# Side-chain changes in a minibinder against a Pseudomonas syringae phosphodiesterase

A tyrosine on a strand of the class I c-di-GMP-specific phosphodiesterase from Pseudomonas syringae offered an 88-residue minibinder both an aromatic ring to lean on and a backbone to pair with. All structures and binding outcomes described here were computed, and none was measured.

Target: MLATHKLPPPTFTINEIVSAIKRDEFMAFYQPQIDLHSYELSGIELLARWQHPCHGLLAPPQIFPSIVNAGLFNELSHSLIRQALSTQNNLLGQGLDFPLSINLEPSQISDSSFINTMIEQIDQGALSRRPLIIDH

Starting binder: MVKRIRIENATAEEISDDTSEVLAIMILEAEDGKEIREPVIVSIPTSEVPEDEEARSRYLTERVAAAFSQIGPGVPVEYRPIFPDEER

This is the structural model for those sequences.
């Protein structure tokens, strides 16, 4: 039996990543979070997936090495935040209000320019009283 | 207002020996006929994934529906598993 863990992740160029972000090929998928103490839904976590036109649906281990090499985590995060806010606002308009959480890299959290831009994006785009939660 | 939530296309992918991810589409039907369609993921133990294809489809759909049952007060979550012999 071949161990698929031995295969290197795909490598994508900076131009491919930039084009994919512009085309909204990086999609938000939503995972429910259950509070293990109360057993109640505590929020919804955003997970990134790349709907690649040739490779199909790619998960973070297949994506993030190329994003790191390209230095494009901030751009990816802005695209995913835009998608998450749009979803949250659409659901709020239908009477569903719940917290969304996103994952940021430690380097993004320590980058004050990125954080300020992200806060501005959320302030301008969010209609919900429930804040967008940062996981890392 | 969302009147109904549907779960479609639930499939499982093993991500470790112990954990599988169920991928599905959550469809929120509004009273005005609008649909909001969102891809969703629910983690379950790999041992819970049935071997039988029909039982698998039903079980995975039910687990996604249960995981999202609290998203909106009073909103019913309905599902229809897709089987290989059913209309595509």
């Amino acid at each position: 039996m071949l161990a698929t863990h031995k295969l290197p992740p795909p490598t994508f160029t900076i131009n491919e990543i930039v084009s994919a972000i512009k085309r909204d090929e990086f999609m938000a998928f939503y995972q429910p979070q259950i509070d293990l103490h109360s057993y109640e839904l505590s929020g919804i976590e955003l997970l990134a997936r790349w709907q690649h036109p040739c490779h199909g649906l790619l998960a973070p281990p297949q994506i993030f090495p190329s994003i790191v090499n390209a230095g494009l985590f901030n751009e990816l995060s802005h695209s995913l935040i835009r998608q998450a806010l749009s979803t949250q606002n659409n659901l709020l308009g239908q009477g569903l209000d719940f917290p969304l959480s996103i994952n940021l890299e430690p380097s993004q959290i320590s980058d004050s320019s990125f954080i300020n831009t992200m806060i501005e994006q959320i302030d301008q785009g969010a209609l919900s009283r429930r804040p967008l939660i940062i996981d890392h | 207002m969302v009147k109904r939530i549907r779960i479609e296309n639930a499939t499982a992918e093993e991500i470790s020996d112990d954990t599988s991810e169920v991928l599905a589409i959550m469809i929120l039907e509004a009273e005005d006929g609008k649909e909001i369609r969102e891809p969703v993921i629910v983690s379950i133990p790999t041992s819970e994934v049935p071997e039988d294809e029909e039982a698998r489809s039903r079980y995975l759909t039910e687990r996604v529906a249960a995981a999202f049952s609290q998203i909106g007060p009073g909103v019913p979550v309905e599902y229809r598993p897709i089987f290989p012999d059913e209309e595509r």

The binder's fourth strand hydrogen-bonded to the backbone of this tyrosine, target Y30, through P39 and I41. Its third strand and helix flanked the pairing. Below, residues belong to the binder unless marked as the target's, and the baseline is the best design so far.

## I36→T + E38→K + I41→M + A67→V

On the fourth strand, I36 touched target N90 and L91, E38 hydrogen-bonded to target T87, and I41 rested on target F29 and L47. Helical A67 grazed target P32 and I34. Predicted affinity decreased sharply. No reliable pose emerged, so the responsible change could not be identified.

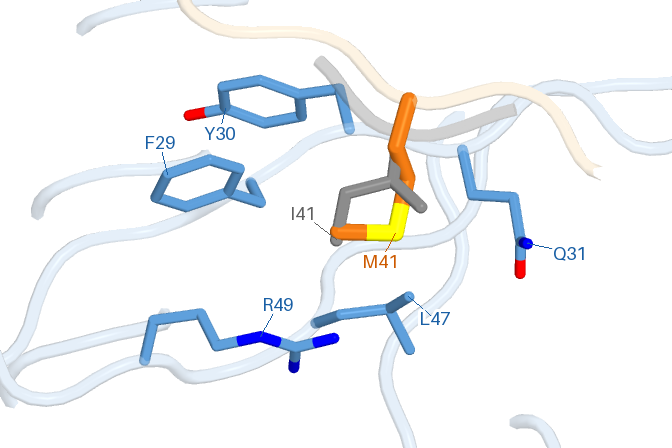
I41→M near target F29, Y30 and L47, with the old side chain gray, the new one orange and target residues blue. Here and below, any dashes link polar atoms that lie close in one sampled model; a bond that most other predictions lack is treated as absent in the text.

## L28→G + I41→V + Q70→R

L28 lay against target L91, I41 covered target F29 and L47, and Q70 hydrogen-bonded to the backbone of target L41. Computed binding went down steeply. Glycine lost its contact and valine left target F29, and a new salt bridge from R70 to target E40 apparently could not offset the reduced nonpolar packing.

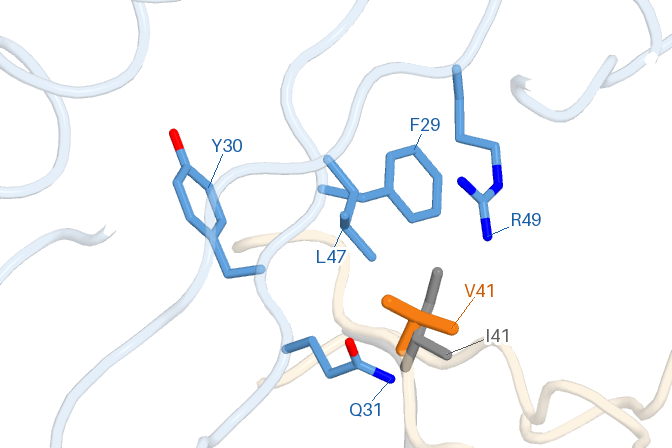
I41→V beside target F29, Q31 and L47.

## V40→Y + I41→Y + G72→S

V40 and I41 occupied the strand pairing at target Y30, while loop residue G72 brushed target L96. The candidate was far inferior by the score and had no dependable pose. Adjacent tyrosines may have crowded the paired strands.

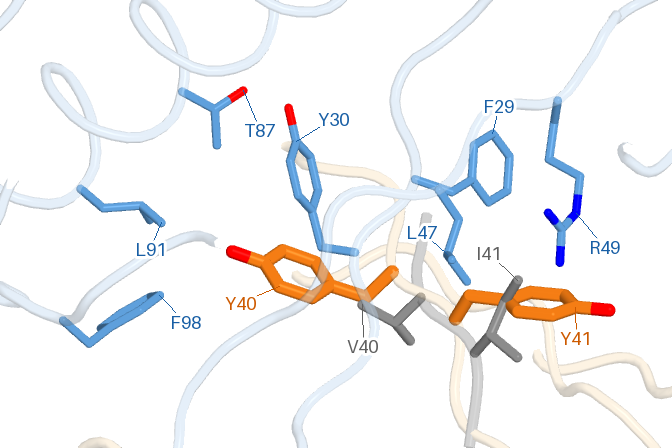
V40→Y and I41→Y around target F29, Y30 and L47.

## V2→L + I15→L + V40→A + Q70→A

V2 touched target L96, I15 had no stable contact, V40 met target Y30, and Q70 lay against target E40 and L41. Together the changes were predicted to boost binding, and this candidate became the baseline.

L2 stayed on target L96, L15 and A40 touched the target only lightly, and A70 kept its packing on target L41. S43 gained a backbone hydrogen bond to target Q31, perhaps reflecting better strand seating, although several other contacts lapsed.

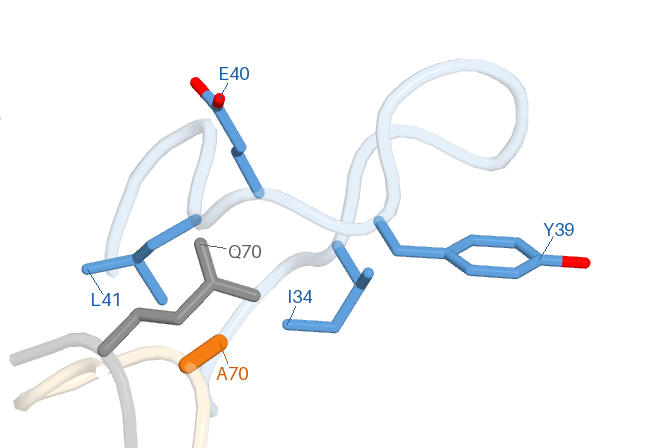
Q70→A near target I34, E40 and L41.

## L2→M + E14→K + L15→F + E38→K

L2 contacted target L96, E14 and L15 skimmed target K6, and E38 engaged target Y30 and T87. The set was predicted to be harmless but brought no gain, and the baseline stood. M2 additionally reached target Q94, K14 lost contact and F15 met target A59. K38 preserved the packing and hydrogen bond of glutamate, suggesting that a negative charge was dispensable there.

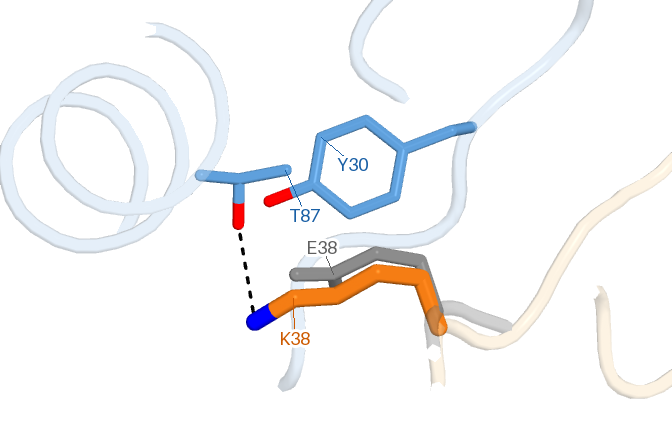
E38→K beside target Y30 and T87.

## L23→I + D32→S + S43→N + I71→L

L23 sat on target F29, D32 grazed target Q94, S43 hydrogen-bonded to target Q31, and I71 touched target P32, L41 and F98. These changes were predicted to diminish binding greatly. I23 held its contact, but S32 disengaged, L71 left target P32 and N43 lost its hydrogen bonds, possibly loosening the end of the strand pairing.

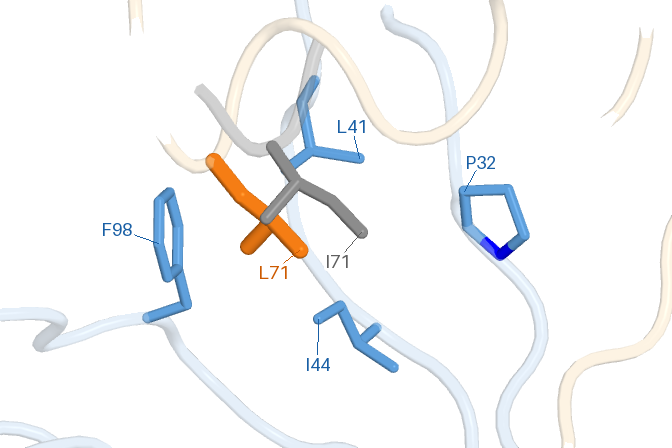
I71→L among target P32, L41 and F98.

## L23→T + I41→L + A66→I

L23 and I41 shared target F29, with I41 also reaching target L47 and R49. A66 made no lasting contact. Predicted affinity decreased. T23 and L41 both stayed on target F29, and I66 remained off the interface. S43 lost its hydrogen bonds to target Q31, which may have contributed.

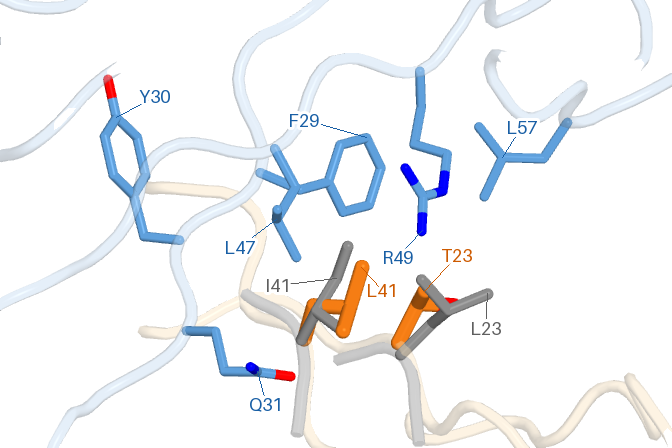
L23→T and I41→L near target F29, L47 and L57.

## E21→Q + D32→Q + A67→L

E21 on the third strand formed a salt bridge with target R49, D32 lay just at target Q94, and A67 rested on target P32. Computed binding dropped markedly, leaving no trustworthy pose. Neutralizing the glutamate or forcing leucine against the proline could each explain this.

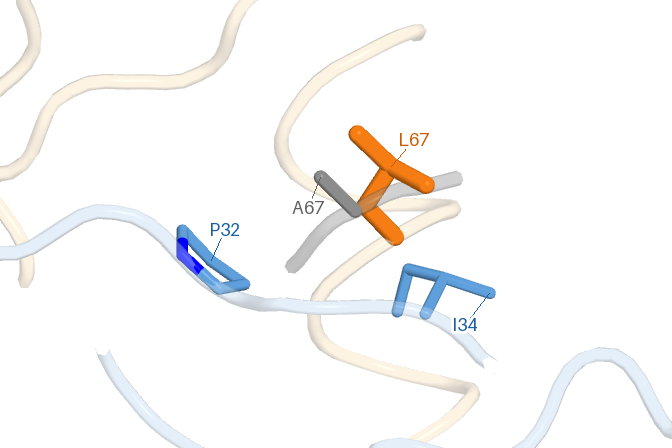
A67→L beside target P32 and I34.

## M1→L + I36→H + S43→L

M1 made a backbone hydrogen bond with target Q94, I36 spanned target N90, L91 and Q94, and S43 bonded to target Q31. The combination was predicted to be harmful. L1 lost its bond, H36 retained only target N90, and L43 traded its side-chain bond for packing. Polar histidine may have covered the target helix less well than isoleucine.

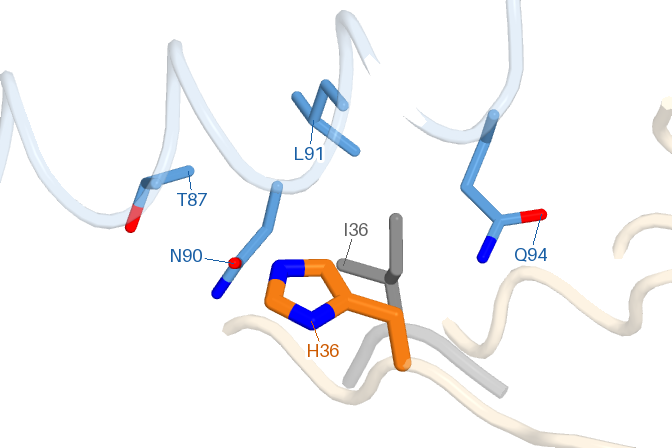
I36→H near target N90, L91 and Q94.

## S16→D + I41→L + P84→L

S16 and P84 had no persistent target contacts, whereas I41 touched target F29, L47 and R49. The candidate was superior by the score and became the baseline. L41 kept the backbone pairing and fitted against target F29, Q31 and L47, while D16 and L84 stayed clear. Leucine may suit this patch, but it had also appeared in an inferior candidate, so the accompanying changes mattered.

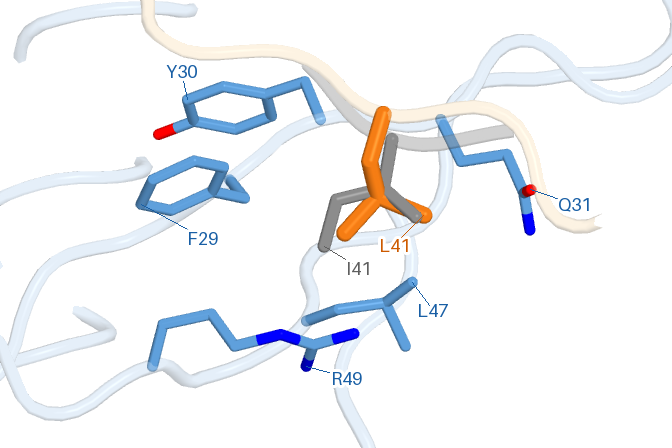
I41→L beside target F29, Q31 and L47.

## T11→I + E13→T + E87→N

T11 and E13 on the second strand and E87 near the C-terminus all lacked regular target contacts. Computed binding was essentially unchanged, and the baseline was retained. The replacements also stayed out of contact, consistent with tolerant positions.

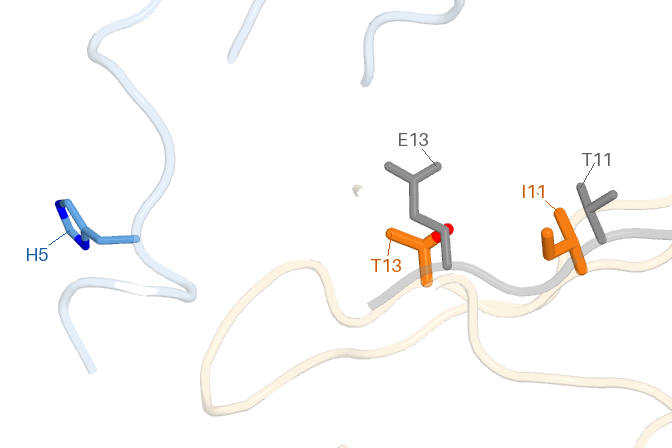
T11→I and E13→T with target H5.

## E13→V + E21→F + A30→V

E13 was off the interface, E21 paired with target R49, and A30 touched target Q94. Predicted affinity fell substantially. V13 remained free, F21 only grazed the arginine, and V30 extended to target L96 while the pose shifted and L2 lost that residue. The missing salt bridge and the extra bulk at position 30 were both plausible causes.

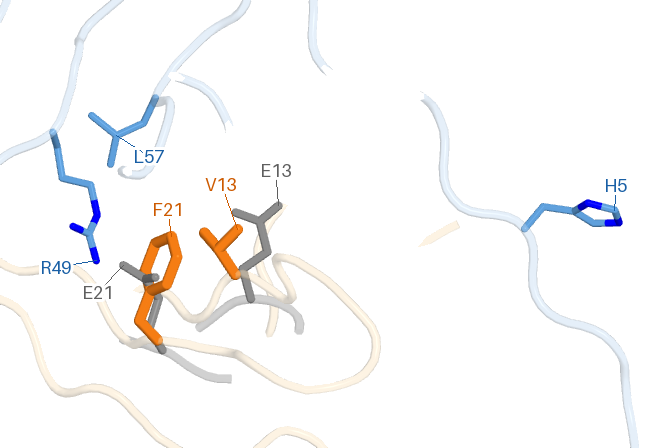
E13→V and E21→F with target H5, R49 and L57.

## E38→M + P39→L + L41→V

All three residues lined the strand pairing: E38 bonded to target T87, and P39 and L41 to target Y30. The changes were predicted to be very harmful. The backbone bonds survived, M38 reached target L91 and L39 reached target M27. Losing the hydrogen bond to target T87, or proline's rigidity, may have outweighed this added packing.

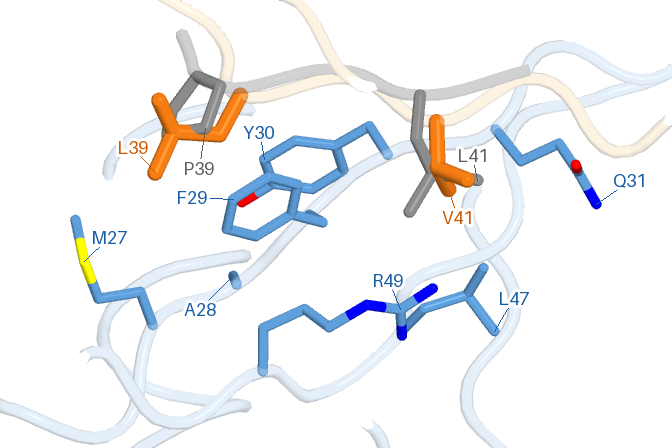
P39→L and L41→V along target M27, F29 and Y30.

## L23→P + D32→E + L41→S

L23 covered target F29 and L57, D32 brushed target Q94, and L41 lay on target F29, Q31 and L47. Computed binding went far down. P23 scarcely reached its neighbors, E32 lost contact, and S41 kept only the backbone pairing. The nonpolar patch was probably left uncovered, and proline may have distorted the third strand.

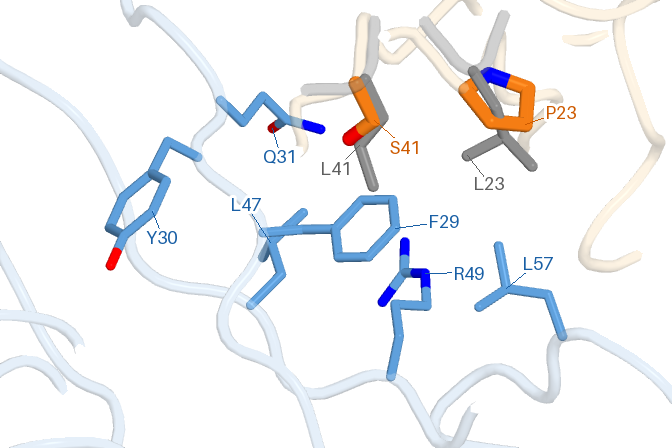
L23→P and L41→S near target F29, L47 and L57.

## L15→A + E38→Q + L41→G

L15 skimmed target K6, E38 bonded to target T87, and L41 filled the patch beside target F29. The candidate was inferior by the score. A15 lost contact and G41 gave up all side-chain packing, the likelier liability. Q38 kept its hydrogen bond and added one to the backbone of target A28, perhaps softening the loss.

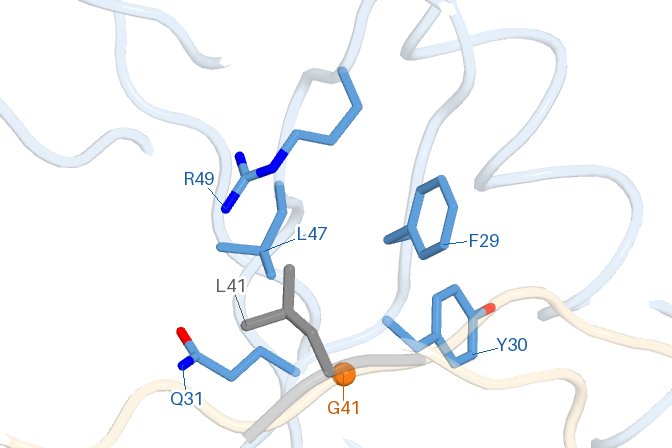
L41→G beside target F29, Q31 and L47.

## L23→T + A40→V + Y79→V

L23 touched target F29 and L57, A40 only just reached target F29 and Y30, and Y79 had no stable contact. Predicted affinity increased, and the candidate became the baseline. T23 preserved its contacts, V79 stayed clear, and the restored V40 packed on target Y30. Valine's strand preference and fuller contact may have helped, though its effect was not isolated.

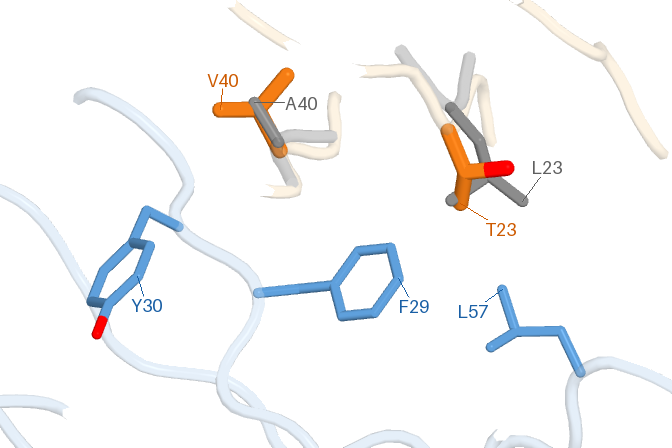
L23→T and A40→V near target F29, Y30 and L57.

## V40→T + L41→F + R88→K

V40 rested on target Y30, L41 lay on target F29, Q31 and L47, and terminal R88 was away from the interface. The set was predicted to diminish binding. F41 added packing on target Y30 and K88 stayed free, but T40 barely met the ring. A polar group at position 40 or crowding at 41 may have been responsible.

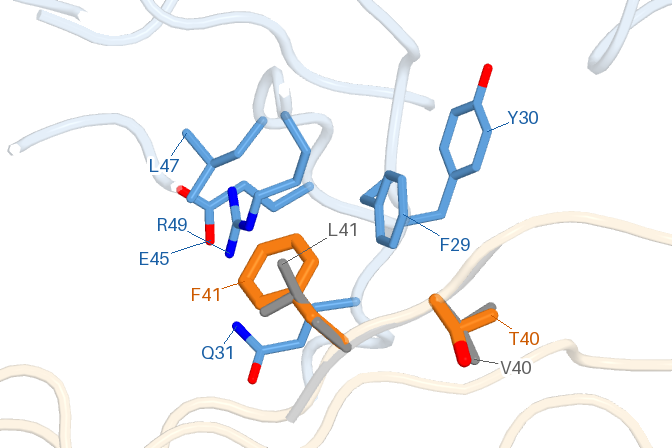
V40→T and L41→F around target F29, Y30 and L47.

## The resulting design and the target's preferences

The best design came from the L23→T + A40→V + Y79→V candidate. It was far superior to the start by the score, with a confidently predicted interface. Its net changes were V2→L + I15→L + S16→D + L23→T + I41→L + Q70→A + Y79→V + P84→L.

Final binder: MLKRIRIENATAEELDDDTSEVTAIMILEAEDGKEIREPVLVSIPTSEVPEDEEARSRYLTERVAAAFSAIGPGVPVEVRPIFLDEER

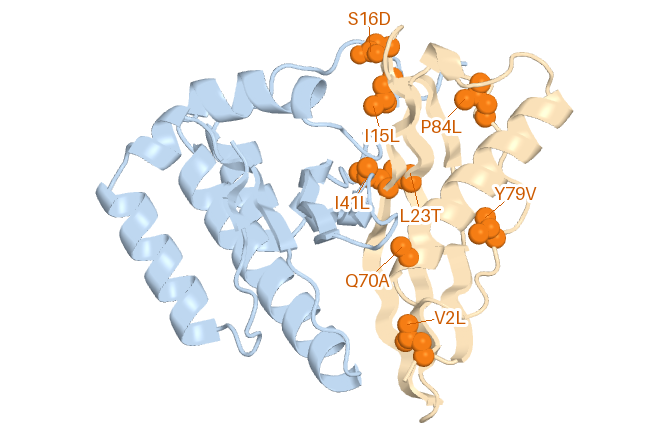
The final complex, with the target pale blue, the binder pale orange and side chains differing from the start as orange spheres.

Since changes always came in groups, individual preferences remained inferences. The predictions favored a strand paired with target Y30 through P39 and a medium aliphatic residue at 41, with leucine covering target F29 and L47. They also favored valine at 40 against the tyrosine ring, serine at 43 beside target Q31, and a long hydrogen-bonding side chain at 38 for target T87.

Around that strand, they favored glutamate at 21 for target R49, threonine or leucine at 23 on target F29, and isoleucine at 36 on target L91. Nonpolar L2, A70 and I71 covered target L96, L41 and F98, respectively. Candidates fared poorly in the predictions when they removed the charge at 21, enlarged A30 or A67, placed proline at 23, or put very small or aromatic residues at 41.